# Mutating a minibinder against phenylethanolamine N-methyltransferase

The target was phenylethanolamine N-methyltransferase from Galeoidea: MDVGSSPLWDLRHLFQTDTEFVSFREKWQEKEKKLRDSIKQVLKCDVHQNNPLHPVELEPVDCLMTSLCLEAACKDKAAYCTAVRNVTSLLKPGGMLIMITVLNETFYTVDKHKFSCLKFDQAFLEKTLKEAGYEIEQLENFIIPKTINTISDCDAAIFLVARKKECFVLNQ

The starting design was a 67-residue minibinder: MSARSLRIPVRRDEVESLDSEYLADLLAVAREVLAEAGDDDDAVVGVGVLLDGDTLTVFASSPRPAS

The site combined a target helix (W28, K31, L35, R36), strands around K40–C45 and D62–S67, and a patch around Y108 and K114–S116. The binder laid its second helix against the target helix, paired its two strands with the target's, and reached the patch with its loops.

All structures and effects described here are unverified predictions from a structural model. Each round started from the best design so far and was compared with it; mutated positions always belong to the binder.

## Round 1

The first mutation was R to P at position 12, in the first helix, where arginine had no stable contact with the target. Modeling suggested that the binder gained affinity, and P12 was kept. Proline made no stable contact either, so any benefit was probably indirect, perhaps through a stiffer backbone.

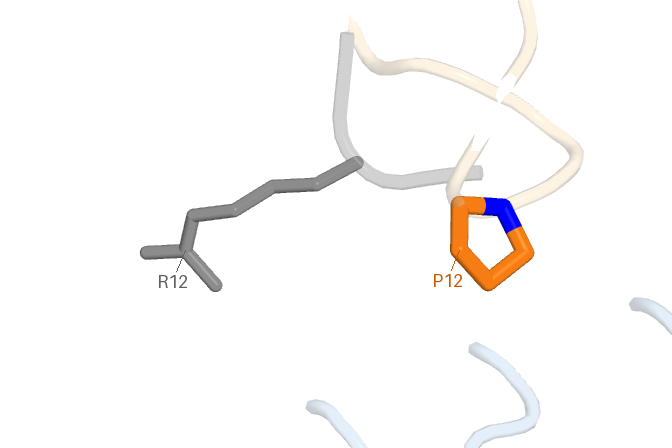
R to P at position 12, with the old binder overlaid on the new pose and no target residue near enough to draw; close-ups show old side chains in gray, new ones in orange and target residues in blue. Here and below, any dashes link polar atoms that lie close in one sampled model; the text follows the consensus of the predictions, so the two can differ.

## Round 2

Next came A to S at position 66, a loop residue that packed against target K114 and F115 and shared a backbone hydrogen bond with K114. The result was likely a far poorer binder, and it was dropped. Serine lost these contacts, and binder P63 also left target F115. A small polar side chain apparently suited this greasy surface poorly.

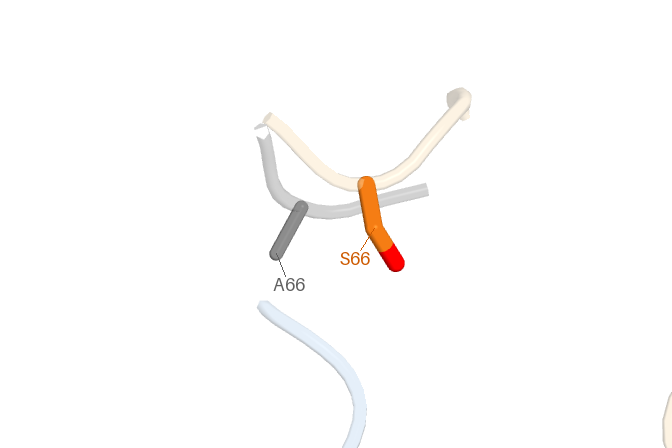
A to S at position 66, with the old binder overlaid on the new pose and no target residue within drawing range.

## Round 3

This round paired R to D at position 4, a loop site away from the interface, with L to M at position 27, which rested on target S67 from the second helix. The pair was predicted to benefit binding, and both were kept. M27 still lay on S67, and D4 made no lasting contact. Binder A28 gained packing on target W28, and binder S61 a hydrogen bond to the target's C69 backbone. Flexible methionine may have let the helix settle, but neither mutation was tested alone.

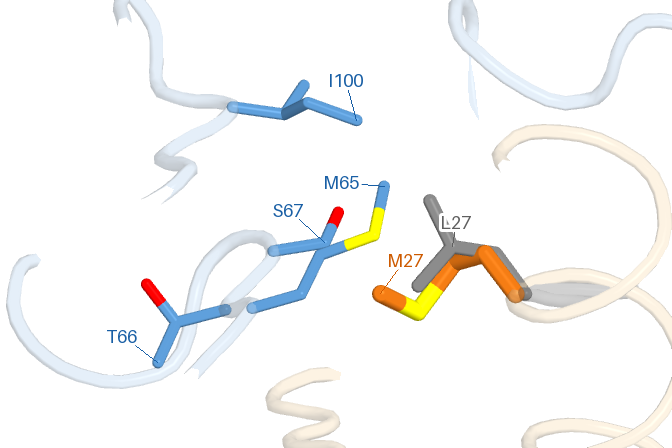
L to M at position 27, near target M65, T66, S67 and I100.

## Round 4

The second helix received L to Y at position 26, which grazed target L35, and R to Y at position 31, which grazed target W9 and S67. The modeled effect was strongly unfavorable, and both were discarded. Y26 packed on target L35 and M65, while Y31 only brushed target V3, S6 and W9. Binder Y22 lost its hold on L35, so the added bulk may have disturbed the helix's seating.

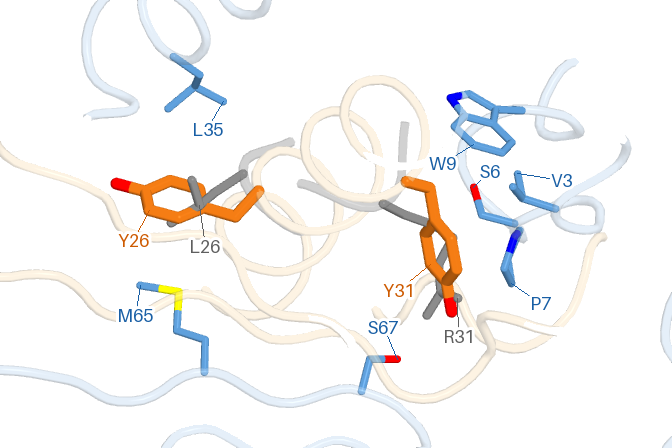
L to Y at position 26 and R to Y at position 31, with target residues including W9, L35, M65 and S67.

## Round 5

The mutations were R to L at position 11, D to V at position 52 and A to I at position 66. R11 had skimmed target D62 and R163, D52 had lain on target V61 near the like-charged D62, and A66 had held target K114 and F115. Modeling suggested a loss of affinity, so none was kept. L11 lost contact, V52 stayed on V61 without the charge repulsion, and I66 added target S116. Binder E21 lost its salt bridge to target K31, but no single mutation could be blamed.

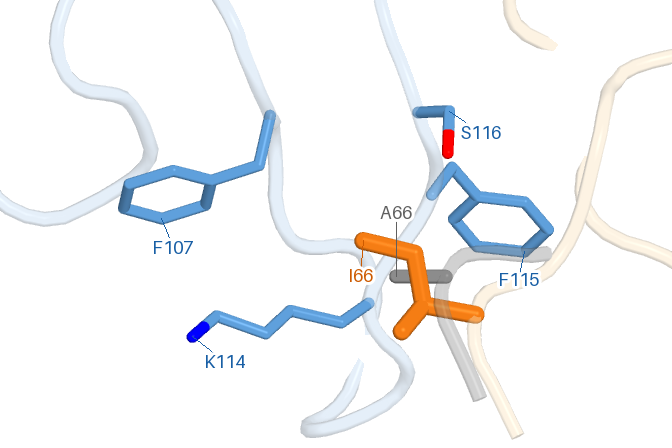
A to I at position 66, beside target F107, K114, F115 and S116.

## Round 6

The binder's last residue, which had no steady target contact, changed from S to Y at position 67. This likely made a poorer binder and was set aside. Tyrosine found no partner either. Binder E21, A28 and S61 lost contacts elsewhere, for reasons the local structure did not explain.

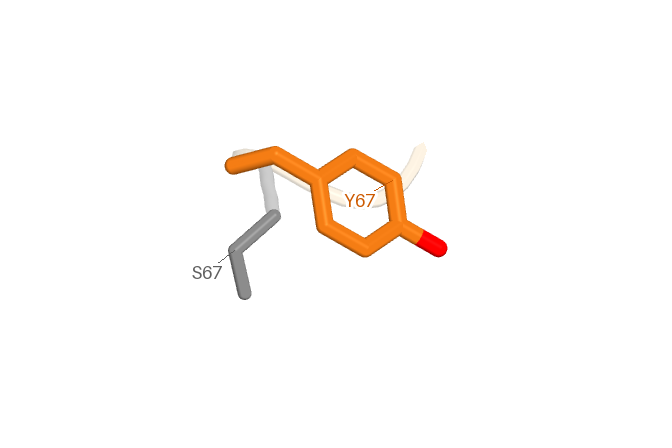
S to Y at position 67, with no target residue close enough to show.

## Round 7

This round combined E to Q at position 21, D to S at position 25 and F to V at position 59. Both acids had formed salt bridges with target K31, and D25 also touched target W28. F59, on the second strand, had nestled among target L43, C45, L53, L64 and C69. The set was predicted to be highly detrimental and was rejected. The binder could no longer be placed reliably. Removing the charges while shrinking a hydrophobic anchor plausibly cost too much, though their shares were unknown.

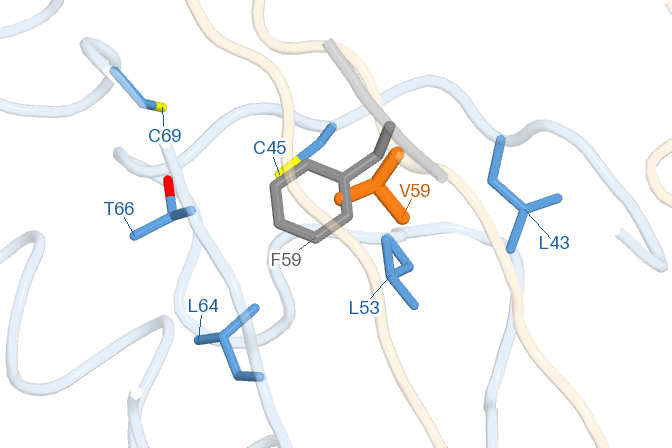
F to V at position 59, among target L43, C45, L53, L64, T66 and C69.

## Round 8

The second helix took L to F at position 23, which packed on target M65 and I98, and L to Y at position 26, which grazed target L35. The prediction was unfavorable, and neither was retained. F23 spread to target T66, I100 and F159, and Y26 packed on L35 and M65. However, binder E21, Y22 and V58 lost contacts, suggesting that the rings gained their packing at a cost elsewhere.

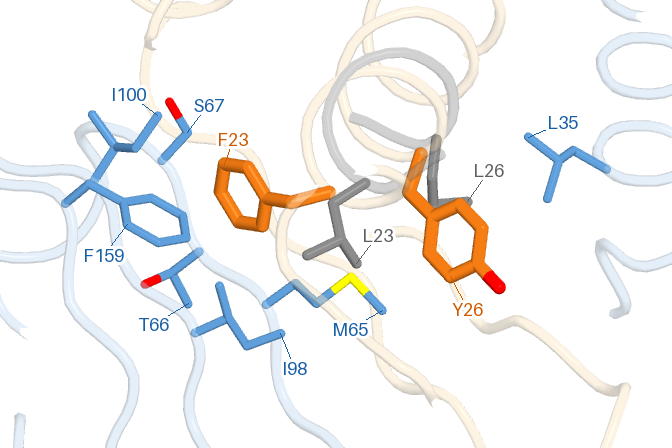
L to F at position 23 and L to Y at position 26, with target residues including L35, M65, I98 and F159.

## Round 9

V to A at position 15 and D to E at position 42, both without stable target contacts, accompanied A to M at position 66, on target K114 and F115. Modeling suggested a gain in affinity, and all three were carried forward. M66 kept the backbone bond to K114 and extended its packing to target S116, while A15 and E42 stayed off the interface. A flexible, nonpolar side chain may suit this patch, but isoleucine had made the same contacts in a losing design, so methionine's credit remained uncertain.

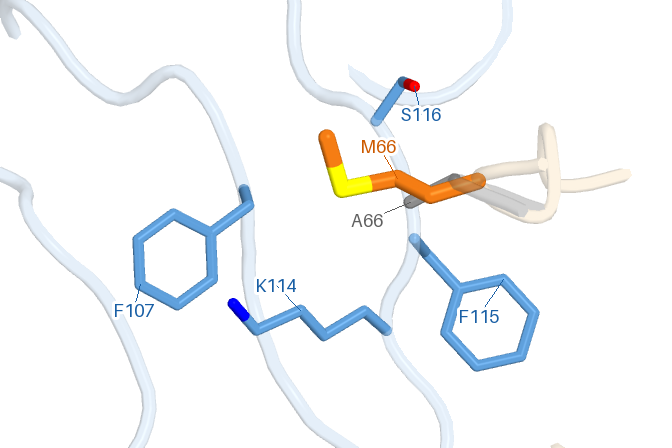
A to M at position 66, beside target F107, K114, F115 and S116.

## Round 10

L to Y at position 26 was now tried alone, replacing a leucine that lightly touched target L35 and M65. The result was likely on par with the best design so far, which stayed unchanged. Y26 packed on both residues, but the pose shifted and binder I8 left target M96 and I98. The gains and losses seemed to cancel.

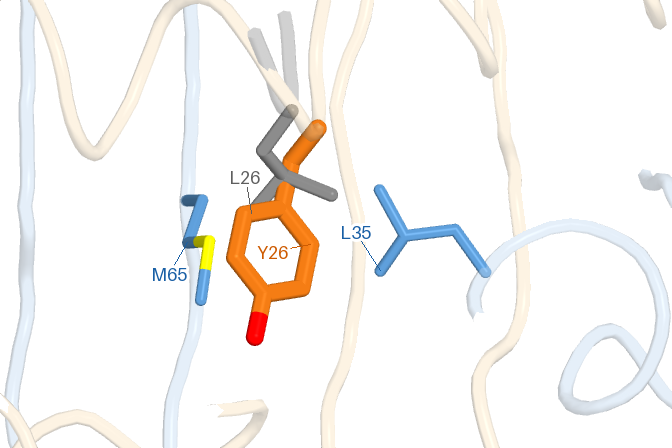
L to Y at position 26, next to target L35 and M65.

## Round 11

The mutations were L to I at position 18, V to L at position 45 and P to A at position 63. L18 had no steady contact, while the loop residues V45 and P63 lay on target L68 and Y108 and on target F115, respectively. The set was predicted to harm binding and was dropped. I18 brushed target M65 and A63 kept F115, but L45 lost its partners. Leucine may have fitted valine's niche poorly, although it was not isolated here.

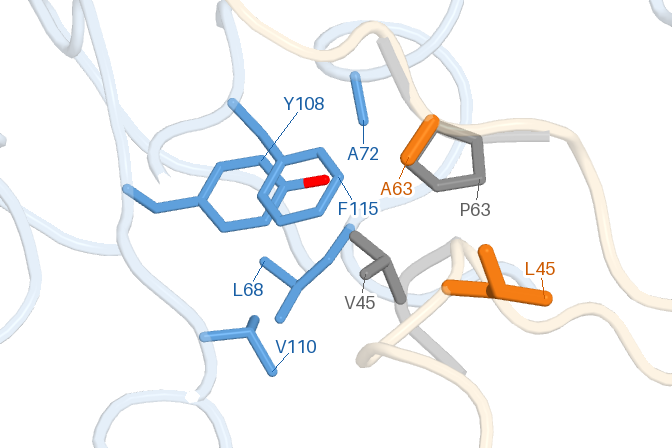
V to L at position 45 and P to A at position 63, near target L68, A72, Y108, V110 and F115.

## Round 12

Here A to D at position 3, off the interface, joined V to L at position 45, on target L68 and Y108, and S to V at position 61, which hydrogen-bonded to the target's C69 backbone. No clear effect was predicted, and none was adopted. D3 stayed free and L45 kept only Y108. V61 traded the hydrogen bond for packing on target C45, C69 and A73, which may have offset a poorer fit at position 45.

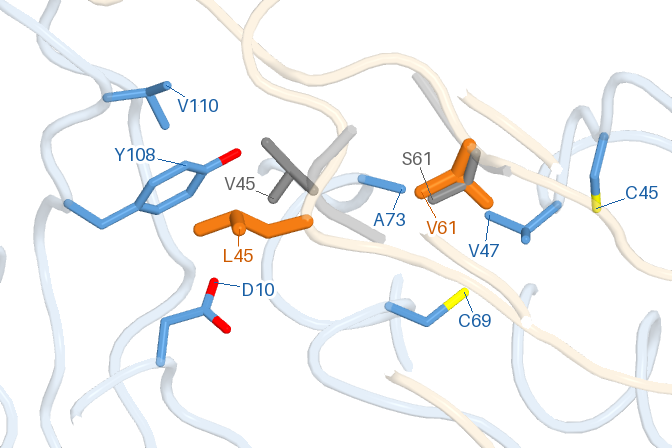
S to V at position 61 and V to L at position 45, with target residues including C45, C69, A73 and Y108.

## Round 13

This round made D to S at position 19, which lacked a steady contact, L to F at position 23, on target M65 and F159, and V to L at position 45, on target L68 and Y108. Modeling suggested weaker binding, and the set was discarded. S19 stayed free, F23 added target I98 and I100, and L45 added target V110. Binder V33 and V58 both left target V42, so the larger side chains may have nudged the interface out of place.

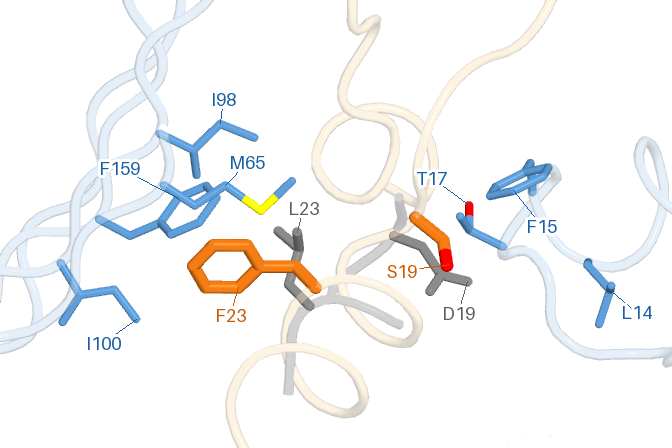
L to F at position 23 and D to S at position 19, with target residues including M65, I98, I100 and F159.

## Round 14

The mutations were L to F at position 6, D to E at position 25 and D to E at position 52. L6 had been free, D25 had engaged target W28 and K31, and D52 had lain by target V61 and D62 while salt-bridging to target K92. The variant likely bound about as well as the best design so far and was not adopted. F6 reached target F15 and F159, and E52 kept its bridge. E25 moved to target L35, near the like-charged target E32, and neither it nor binder E21 bridged to K31. New packing may have compensated.

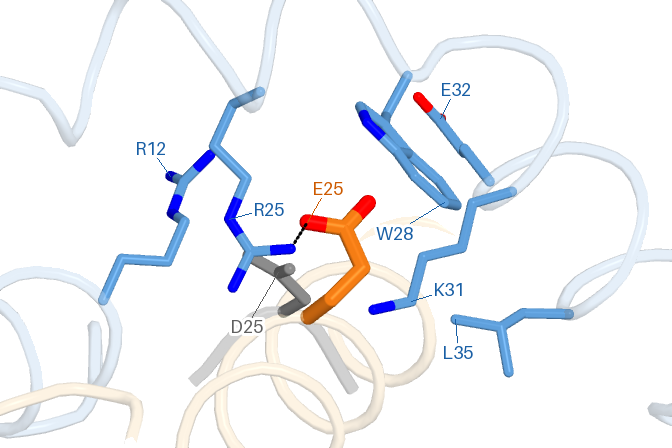
D to E at position 25, with target residues including W28, K31, E32 and L35.

## Round 15

L to S at position 6, off the interface, came with A to K at position 37, which grazed target V42, and G to E at position 46, which skimmed target S67, L68 and C69. The combination was predicted to be detrimental and was rejected. S6 stayed free, K37 packed on V42, and E46 touched C69 and hydrogen-bonded to target Y108. The pose shifted, costing binder I8, E21 and Y22 contacts, perhaps because glycine's place had little room for a side chain.

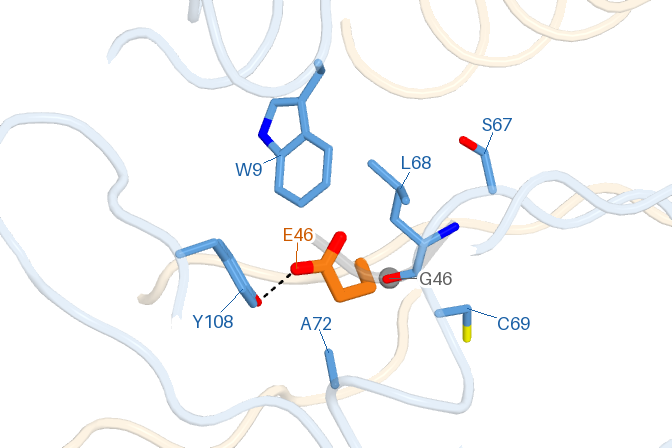
G to E at position 46, with target residues including S67, L68, C69 and Y108.

## Round 16

This round paired E to H at position 36, which salt-bridged to target R36, with L to V at position 51, which packed on target C63 and made backbone bonds to target D62 and C63. The modeled effect was very unfavorable, and both were dropped. V51 preserved leucine's contacts, whereas H36 lost the arginine. The missing negative charge was the likelier cause, although valine's smaller size could also have mattered.

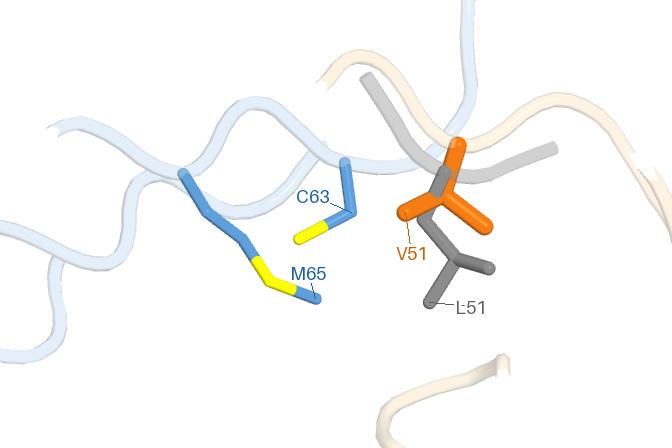
L to V at position 51, beside target C63 and M65.

## Round 17

The mutations were L to P at position 23, L to M at position 34 and L to M at position 56. L23 had packed on target M65 and F159, L34 had brushed target V42 and L43, and L56 had lain along target S38–K40. Modeling suggested a large loss of affinity, so none was kept. The pose shifted, leaving P23 barely reaching target R36 and M34 out of contact, while M56 gave up S38 and gained target L35. Proline cannot donate a backbone hydrogen bond and may have distorted the second helix.

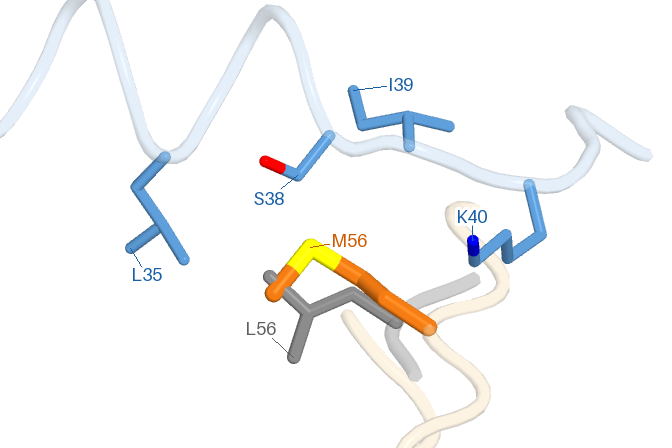
L to M at position 56, near target L35, S38, I39 and K40.

## Round 18

V to L at position 45 was tested alone, replacing the valine on target L68 and Y108. It likely gave a poorer binder and was discarded. L45 kept Y108 but exchanged L68 for target W9, and binder S61 lost its bond to target C69. With no accompanying mutation, this suggested that compact valine fitted the niche better.

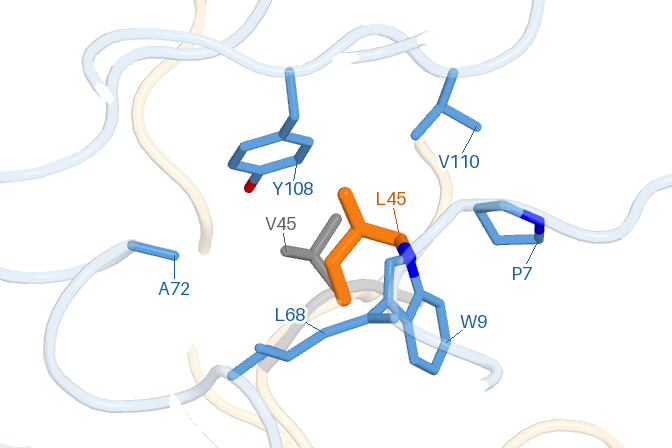
V to L at position 45, with target residues including W9, L68, Y108 and V110.

## Round 19

A to R at position 3 and A to G at position 24, both without steady contacts, accompanied R to P at position 64. That loop arginine had hydrogen-bonded to the backbone of target E71, A72, C74 and S116 and packed along target A73–K75. The set was predicted to be severely detrimental and was rejected. R3 stayed free, G24 grazed target W9, and P64 kept only packing on A73 and K75. Losing the hydrogen bonds probably hurt, and glycine may also have loosened the helix.

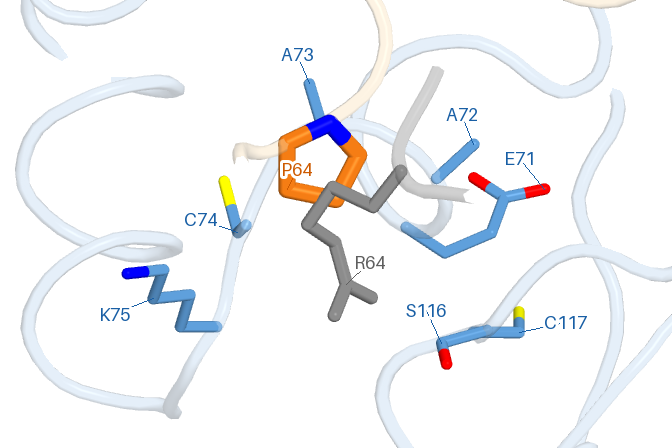
R to P at position 64, near target E71–K75, S116 and C117.

## The final design and what the target wants

The best design overall came from round 9: MSADSLRIPVRPDEAESLDSEYLADLMAVAREVLAEAGDDDEAVVGVGVLLDGDTLTVFASSPRPMS

It carried D4, P12, A15, M27, E42 and M66. It was predicted to bind far better than the start, with a confidently modeled interface, although only M27 and M66 among these touched the target, on M65 and K114–S116 respectively.

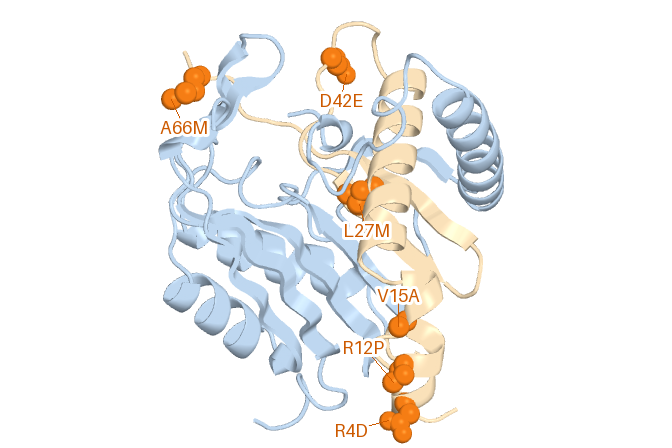
The final complex, with the target in pale blue, the binder in pale orange and side chains that differ from the start as orange spheres.

The predictions favored a binder whose strands paired with the target's backbone through V47, V49, L51, L56, V58 and A60, with hydrophobic L50 and F59 packed alongside. On the second helix, they favored leucine at position 23, methionine at position 27 and an acid at position 36 facing target R36. The acids at positions 21 and 25 complemented target K31, though their salt bridges could be lost without a net penalty. In the loops, the preferred residues were compact valine at position 45, hydrogen-bonding arginine at position 64 and a nonpolar residue such as methionine at position 66.

The predictions argued against serine at position 66, leucine at position 45 and tyrosine at position 67. Less certainly, since these came in combinations, they disfavored proline at positions 23 and 64, a smaller residue at position 59, glutamate at position 46 and aromatic rings at positions 23 and 31. Extra local packing often brought no predicted gain when contacts elsewhere were lost.